The target is a BC1872 family protein from Siminovitchia sp. FSL W7-1587.

Target sequence: MDLIEIDRLIAEKVMGWEFYEDGESWTTENGDHLFFSACDANEWAPSSDISDAWLVVEKLKNKKTYLNICPEKERCTVDTWYEDDNGYYLPYTSVEAKTAPLAICLAALKSVGVEVESNERKG

Starting binder sequence: GRYLRKEEIAALTLEEYEEYFEEVLRRALEDPDDEPVRNMSPEERAEYPEELRRMFERELPLRRAAQ

In silico complex, binder last:
Amino acid sequence: MDLIEIDRLIAEKVMGWEFYEDGESWTTENGDHLFFSACDANEWAPSSDISDAWLVVEKLKNKKTYLNICPEKERCTVDTWYEDDNGYYLPYTSVEAKTAPLAICLAALKSVGVEVESNERKG
Amino acid sequence: GRYLRKEEIAALTLEEYEEYFEEVLRRALEDPDDEPVRNMSPEERAEYPEELRRMFERELPLRRAAQ
């Protein structure tokens, strides 16, 4: 499922978390263990849970990548801004998704160079 | 080209911010080596000026609310 794949990519590529050897969970930078089930249930699901997505927002902020989150009636747009090595504040791009958690995750993946399907519109 | 630091942008009046936005848009349209345009595909470059305009337009209400 695309949401579970997105959640896995976020944990690995954005958060930098490690899987256990058997691939059943993540180990965070603080040593905490987060789990997901094989039945599509996630213990950490940033693409569908705003509280989990907020960890992604905070991680990007620490990397000087800033999200402008614009929820609307039937969609959410996330604009990405960043500070370069000289401290200049620049616009990057935007993404659009049905929900805020999903839009946050798509923006985060784009910011680290991971391509996602174009049916998640850019603008 | 003149990008500003976050603190400098925060200190701009609304009129100055609108002038800054127009300059950033102009650079994106006219300078293929400018950040972030230089690393974009042709499809991304074609769409970027309108995308950038929408990003700034969404930012304007936030600045008004912060004033």

All structures and outcomes described here are computed by a structural model and remain unverified by experiment.

## Design 1

The binder changes from E to D at position 35, in a loop, and from E to D at position 59, in helix 3. Predicted binding is essentially unchanged. Residue 35 only grazes the target in either form. The shorter D59 gives up a hydrogen bond to the target's N68 and rests against W81 instead, while the binder's E51 gains a salt bridge to the target's K110. These shifts may offset one another. The starting sequence remains the baseline.

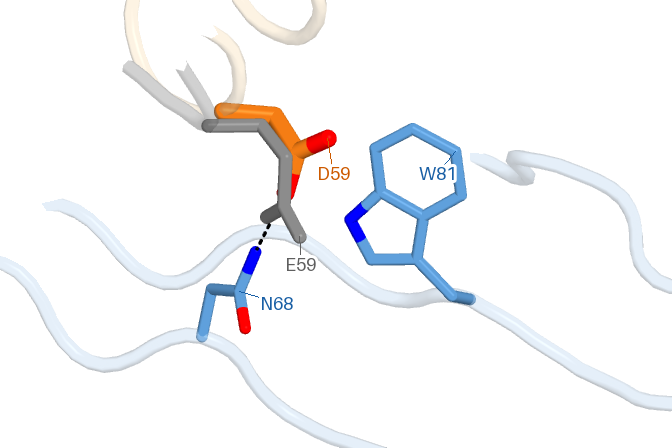
E to D at position 59, with the old side chain in gray, the new one in orange and the target's N68 and W81 in blue. Only one of the repeated predictions is pictured each time, with dashes for its possible hydrogen bonds; a bond that most other predictions lack is treated as absent in the text.

## Design 2

G to S at position 1 and M to I at position 55 are together predicted to improve binding. Neither terminal residue holds a lasting contact here. In helix 3, I55 keeps methionine's footprint on the target's D79, W81, P91, T93 and S94, losing only Y92. A stiffer, branched hydrophobe may suit this strand surface, though its effect cannot be separated from the serine's. The binder's P36 also reaches the target's Y82, and its E47 pairs with K110. Both mutations enter the baseline.

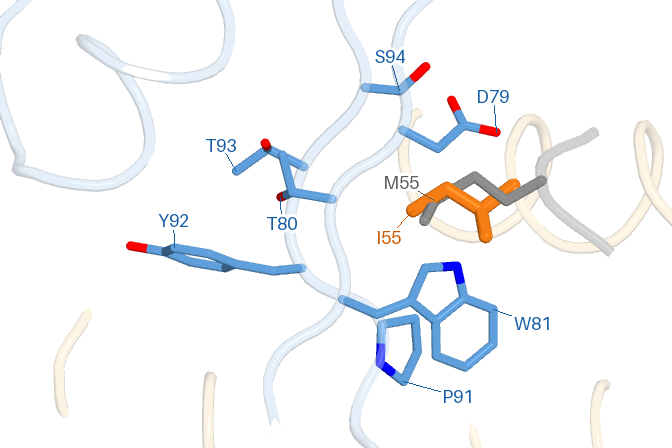
M to I at position 55, with target residues D79, T80, W81, P91, Y92, T93 and S94.

## Design 3

Combining K to I at position 6 with E to Q at position 59 is predicted to impair binding. In helix 1, I6 lies against the target's Y89 as the lysine did, while Q59 loses the hydrogen bond to the target's N68. Design 1 tolerated losing that bond, so it is an incomplete explanation at best. Neither mutation is kept.

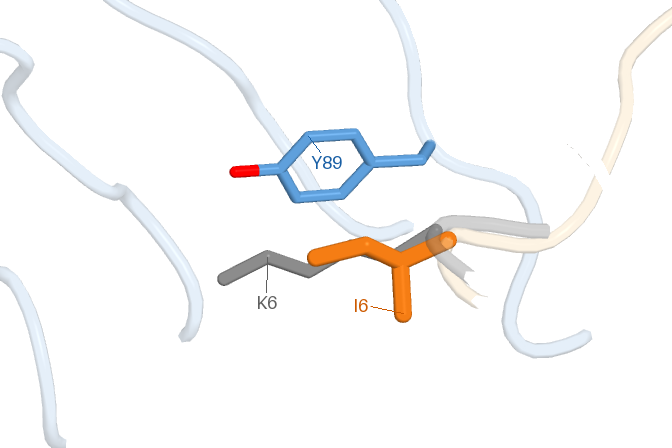
K to I at position 6, beside the target's Y89.

## Design 4

Helix 3 takes E to N at position 51 and I to F at position 55. The pair is predicted to impair binding severely, and the model can no longer place the binder reliably. Asparagine lacks the charge that E51 offered the target's K110, and a phenyl ring may be too bulky for the isoleucine's seat by W81 and P91. This design cannot distinguish the two, and the baseline stands.

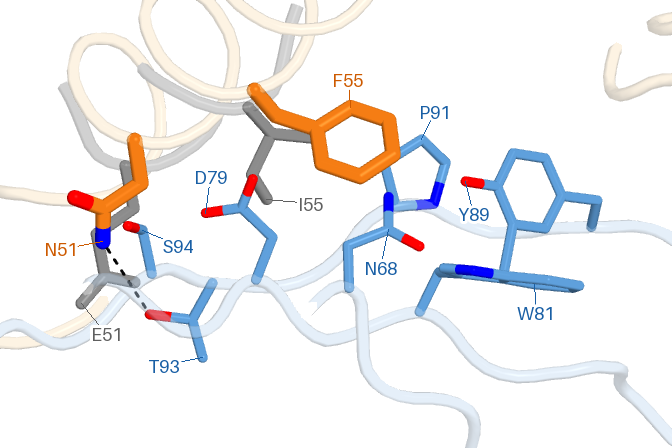
I to F at position 55 and E to N at position 51, with target residues N68, D79, W81, Y89, P91, T93 and S94.

## Design 5

With E to Q at position 47 and L to F at position 52, both in helix 3, the prediction is impaired binding. Neutral Q47 loses the salt bridge to the target's K110. F52 still meets the target's P91, and the binder's F21 now reaches W81. The lost charge pair or an altered fit at P91 could be responsible. Both mutations are dropped.

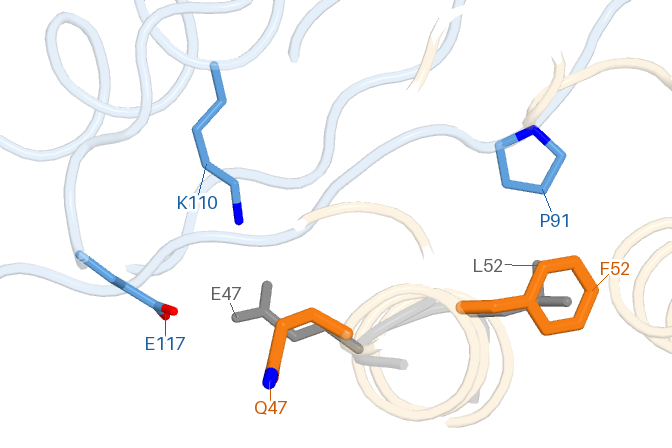
E to Q at position 47 and L to F at position 52, with the target's P91, K110 and E117.

## Design 6

L to F at position 4, in the N-terminal loop, is predicted to impair binding. Either residue hydrogen bonds backbone to backbone with the target's Y89, an interaction that needs no larger side chain. Elsewhere the binder gains hydrogen bonds from Y20 and E51 but loses E47's salt bridge to the target's K110. The ring may shift how the binder sits, and leucine stays.

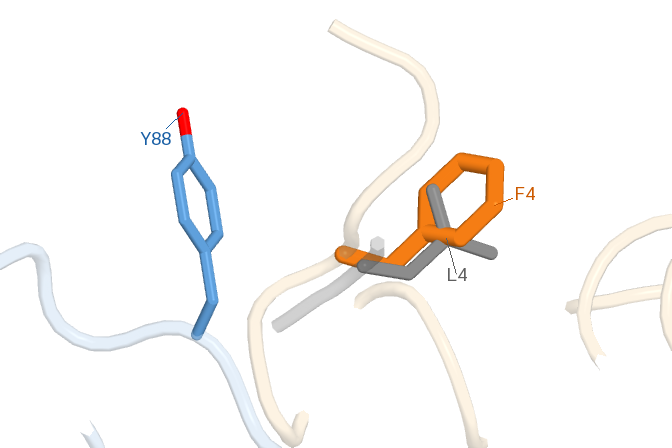
L to F at position 4, near the target's Y88.

## Design 7

This design pairs L to P at position 14 with I to F at position 55, and is predicted to impair binding greatly. No dependable binding arrangement emerges. L14 makes no persistent target contact, but proline could disturb helix 2. F55 again puts a ring where isoleucine fitted against the target's strands. Either could do the damage, and the baseline is unchanged.

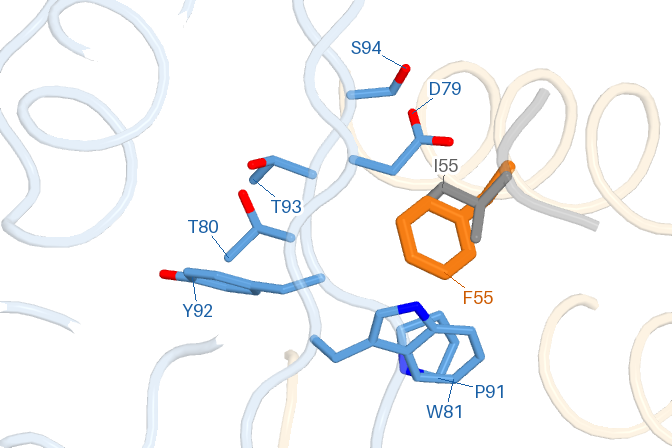
I to F at position 55, shown with the target's D79, T80, W81, P91, Y92, T93 and S94.

## Design 8

K to M at position 6 accompanies I to F at position 55. Predicted binding is again heavily impaired, and the binder's placement is too uncertain to read contacts from. Phenylalanine has now given this result with three different partners, which suggests that the site by the target's W81 and P91 cannot accommodate it. Neither mutation is carried forward.

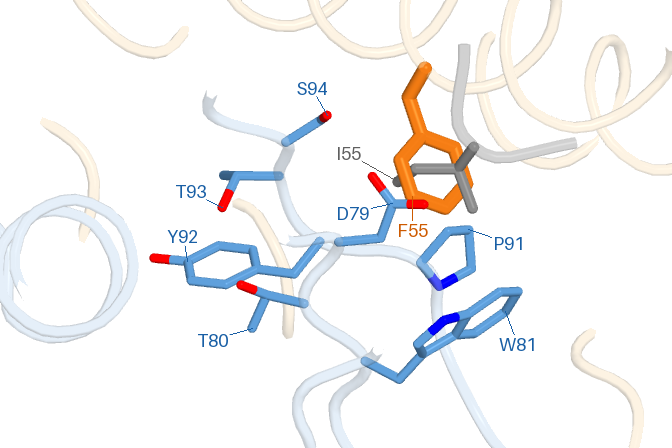
I to F at position 55, among target residues D79, T80, W81, P91, Y92, T93 and S94.

## Design 9

On its own, K to M at position 6 is predicted to impair binding. The loss is much smaller than in design 8, further implicating F55 there. M6 still leans on the target's Y89, while the binder's P36 leaves Y82, as it did in design 3. Lysine can lay its carbon chain against a ring and keep a charged tip in water, which might suit this acidic target better than a plain hydrophobe. K6 is retained.

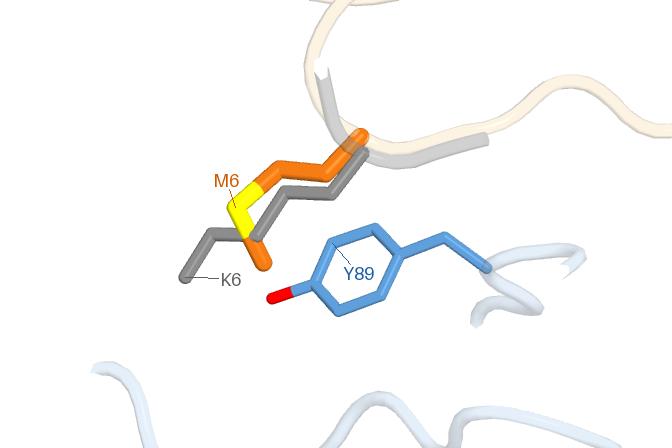
K to M at position 6, next to the target's Y89.

## Design 10

P to G at position 36, in the loop between helices 2 and 3, is predicted to improve binding. Glycine only brushes the target's Y82, where proline rested, and the binder's E35 loses a hydrogen bond to that tyrosine. The gains come in helix 3: E44 hydrogen bonds to the target's Y92, Y48 settles against P91, and E51 against T93. A more flexible loop plausibly lets the helix seat better. G36 joins the baseline.

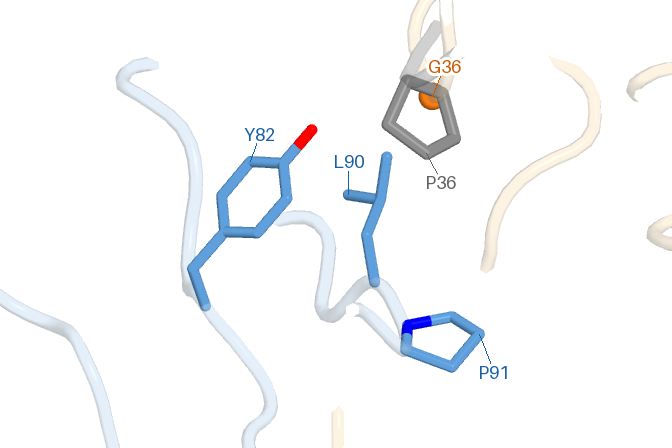
P to G at position 36, with the target's Y82, L90 and P91.

## Design 11

Together, I to E at position 9 and E to Y at position 44 are predicted to impair binding drastically. The model finds no convincing complex. In helix 1, I9 lay against the target's Y89, where a carboxylate is probably a poor substitute. In helix 3, a bulky ring replaces the glutamate that hydrogen bonded to the target's Y92. The blame cannot be divided, and both are discarded.

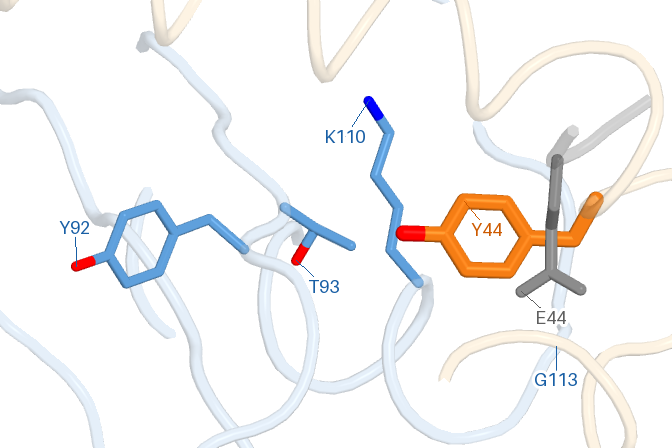
E to Y at position 44, with target residues Y92, T93, K110 and G113.

## Design 12

The mutations are V to F at position 24 and R to Q at position 58, and they are predicted to impair binding sharply. In helix 3, R58 lay across the target's C70, T77 and D79, hydrogen bonding to T77 and S94 and forming a salt bridge with D79. Q58 manages only contact with T77 and a hydrogen bond to D79. From helix 2, F24 presses on the target's L90 and P91, while the binder's Y48 leaves P91. Losing the arginine is a likely cause, but crowding by F24 may contribute. The baseline holds.

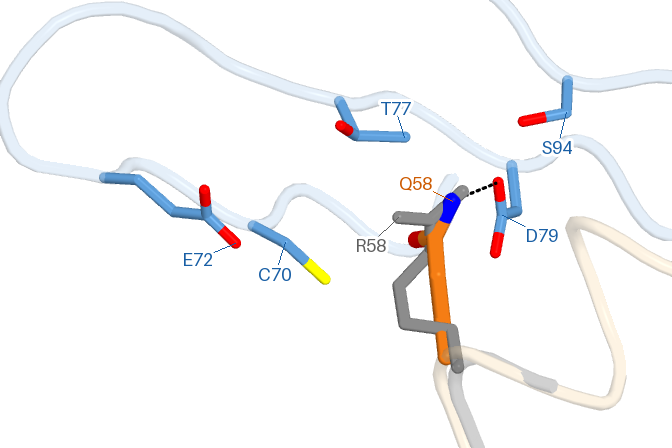
R to Q at position 58, with the target's C70, E72, T77, D79 and S94.

## Design 13

Reversing a loop charge, E to R at position 35, is predicted to impair binding. Yet R35 turns a repulsion with the target's D84 into a salt bridge. The binder's R58 does lose its hydrogen bond to T77, but the contacts do not really explain the result. E35 stays.

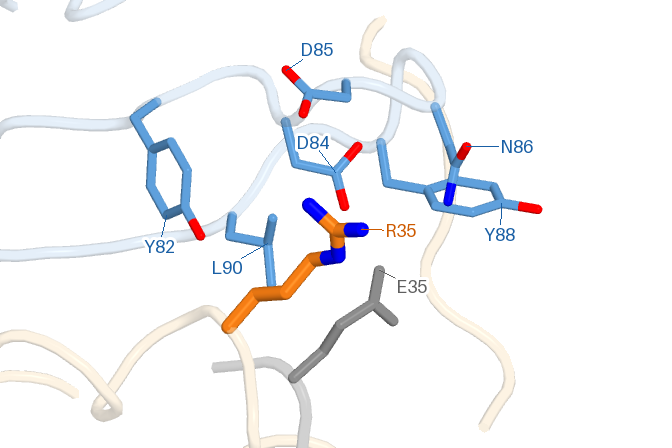
E to R at position 35, with target residues Y82, D84, D85, N86, Y88 and L90.

## Design 14

Y to H at position 48 and E to D at position 51, both in helix 3, are predicted to improve binding. H48 stays against the target's Y92, but leaves P91 and moves its hydrogen bond from the backbone of P91 to that of Y92. D51 keeps the K110 salt bridge and lies against T93 and S94, without glutamate's hydrogen bond to the S94 backbone. Shorter polar side chains may fit this strand more snugly, though neither can be credited alone. R58's bond to T77 disappears here too, so it seems dispensable. Both mutations pass into the baseline.

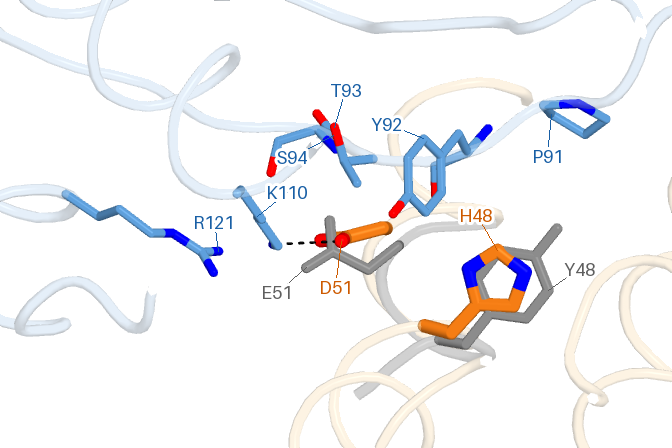
E to D at position 51 and Y to H at position 48, with the target's P91, Y92, T93, S94, K110 and R121.

## Design 15

E to A at position 23 leaves predicted binding about the same. Neither side chain engages the target from this spot in helix 2, and alanine is comfortable in helices, so there is probably little to gain or lose. The baseline keeps E23.

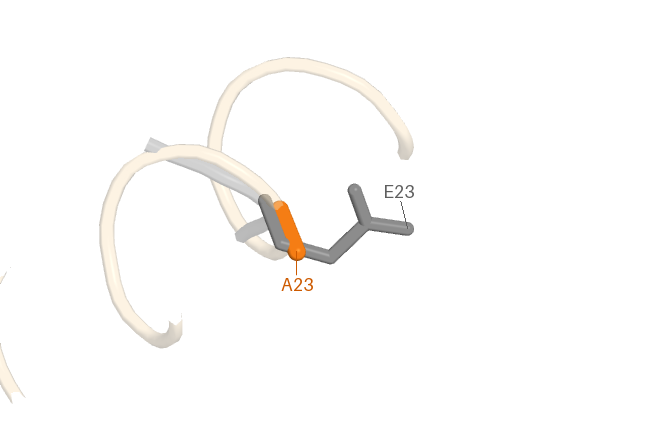
E to A at position 23, with no target residue close enough to be drawn.

## Design 16

K to M at position 6, now with L to A at position 52, is predicted to impair binding. M6 and A52 still touch the target's Y89 and P91 respectively, while the binder's E35 leaves L90. M6 was already unfavorable alone, so alanine's share is uncertain, although it offers P91 less hydrophobic surface. Neither is adopted.

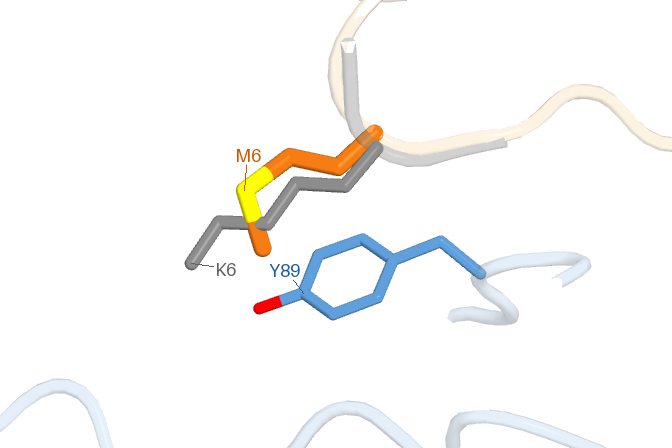
K to M at position 6, shown with the target's Y89.

## Design 17

A single mutation, L to M at position 52, is predicted to impair binding. Contact with the target's P91 survives, and the binder's E35 again loses L90. Since methionine is hydrophobic and similar in size, leucine's branched shape may be what matters. L52 remains.

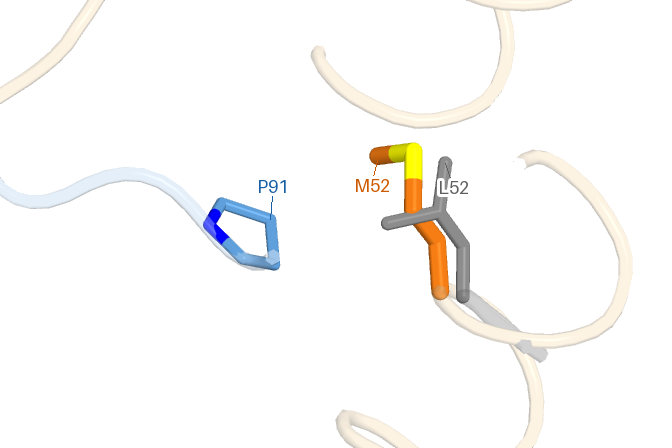
L to M at position 52, beside the target's P91.

## Design 18

For D to E at position 33 with L to A at position 52, the model predicts impaired binding. Loop residue 33 has no stable target contact in either form, making alanine the likelier cause. A52 still meets the target's P91, and the binder's D51 gains a hydrogen bond to the S94 backbone. Every design replacing L52, whether with a larger, similar or smaller residue, has fared worse, consistent with a shape preference. The baseline is unchanged.

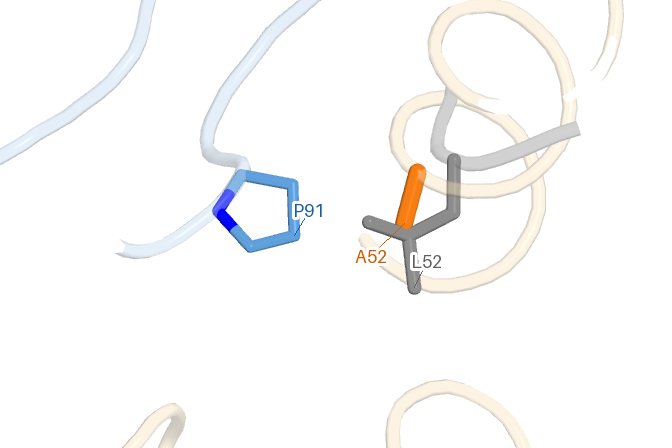
L to A at position 52, next to the target's P91.

## What the target wants

The best binder is design 14, carrying S1, G36, H48, D51 and I55. Its interface is modelled with confidence, and it is predicted to bind far better than the start.

Final binder sequence: SRYLRKEEIAALTLEEYEEYFEEVLRRALEDPDDEGVRNMSPEERAEHPEDLRRIFERELPLRRAAQ

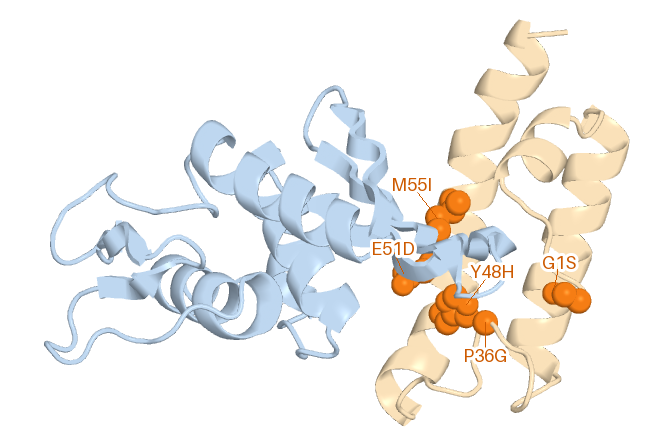
The final complex, with the target in pale blue, the binder in pale orange and side chains that differ from the start as orange spheres.

The predictions favor a binder whose helix 3 lies across the target's strands. They favor compact, branched hydrophobes at its center: I55 against the target's D79, W81, P91 and T93, and L52 against P91. Around these belong matched polar side chains. The binder's E44 and H48 hydrogen bond to the target's Y92, acidic E47 and D51 pair with K110, and the long, positive R58 reaches E72 and D79. Position 59 appears more forgiving.

At the N-terminal end, the predictions favor keeping the backbone hydrogen bonds from L4 to the target's Y89 and from R5 to N86, with K6 and hydrophobic I9 against Y89. In the loop at position 36, they prefer glycine to proline.

They argue most strongly against phenylalanine at 55, and also against phenylalanine at 4, hydrophobes at 6, arginine at 35 and replacing L52. Removing the charge at 47, 51 or 58, adding one at 9, or putting a ring at 24 or 44 also looks risky, though each was tested only in combination. Extra contacts, even a new salt bridge, do not by themselves ensure better predicted binding.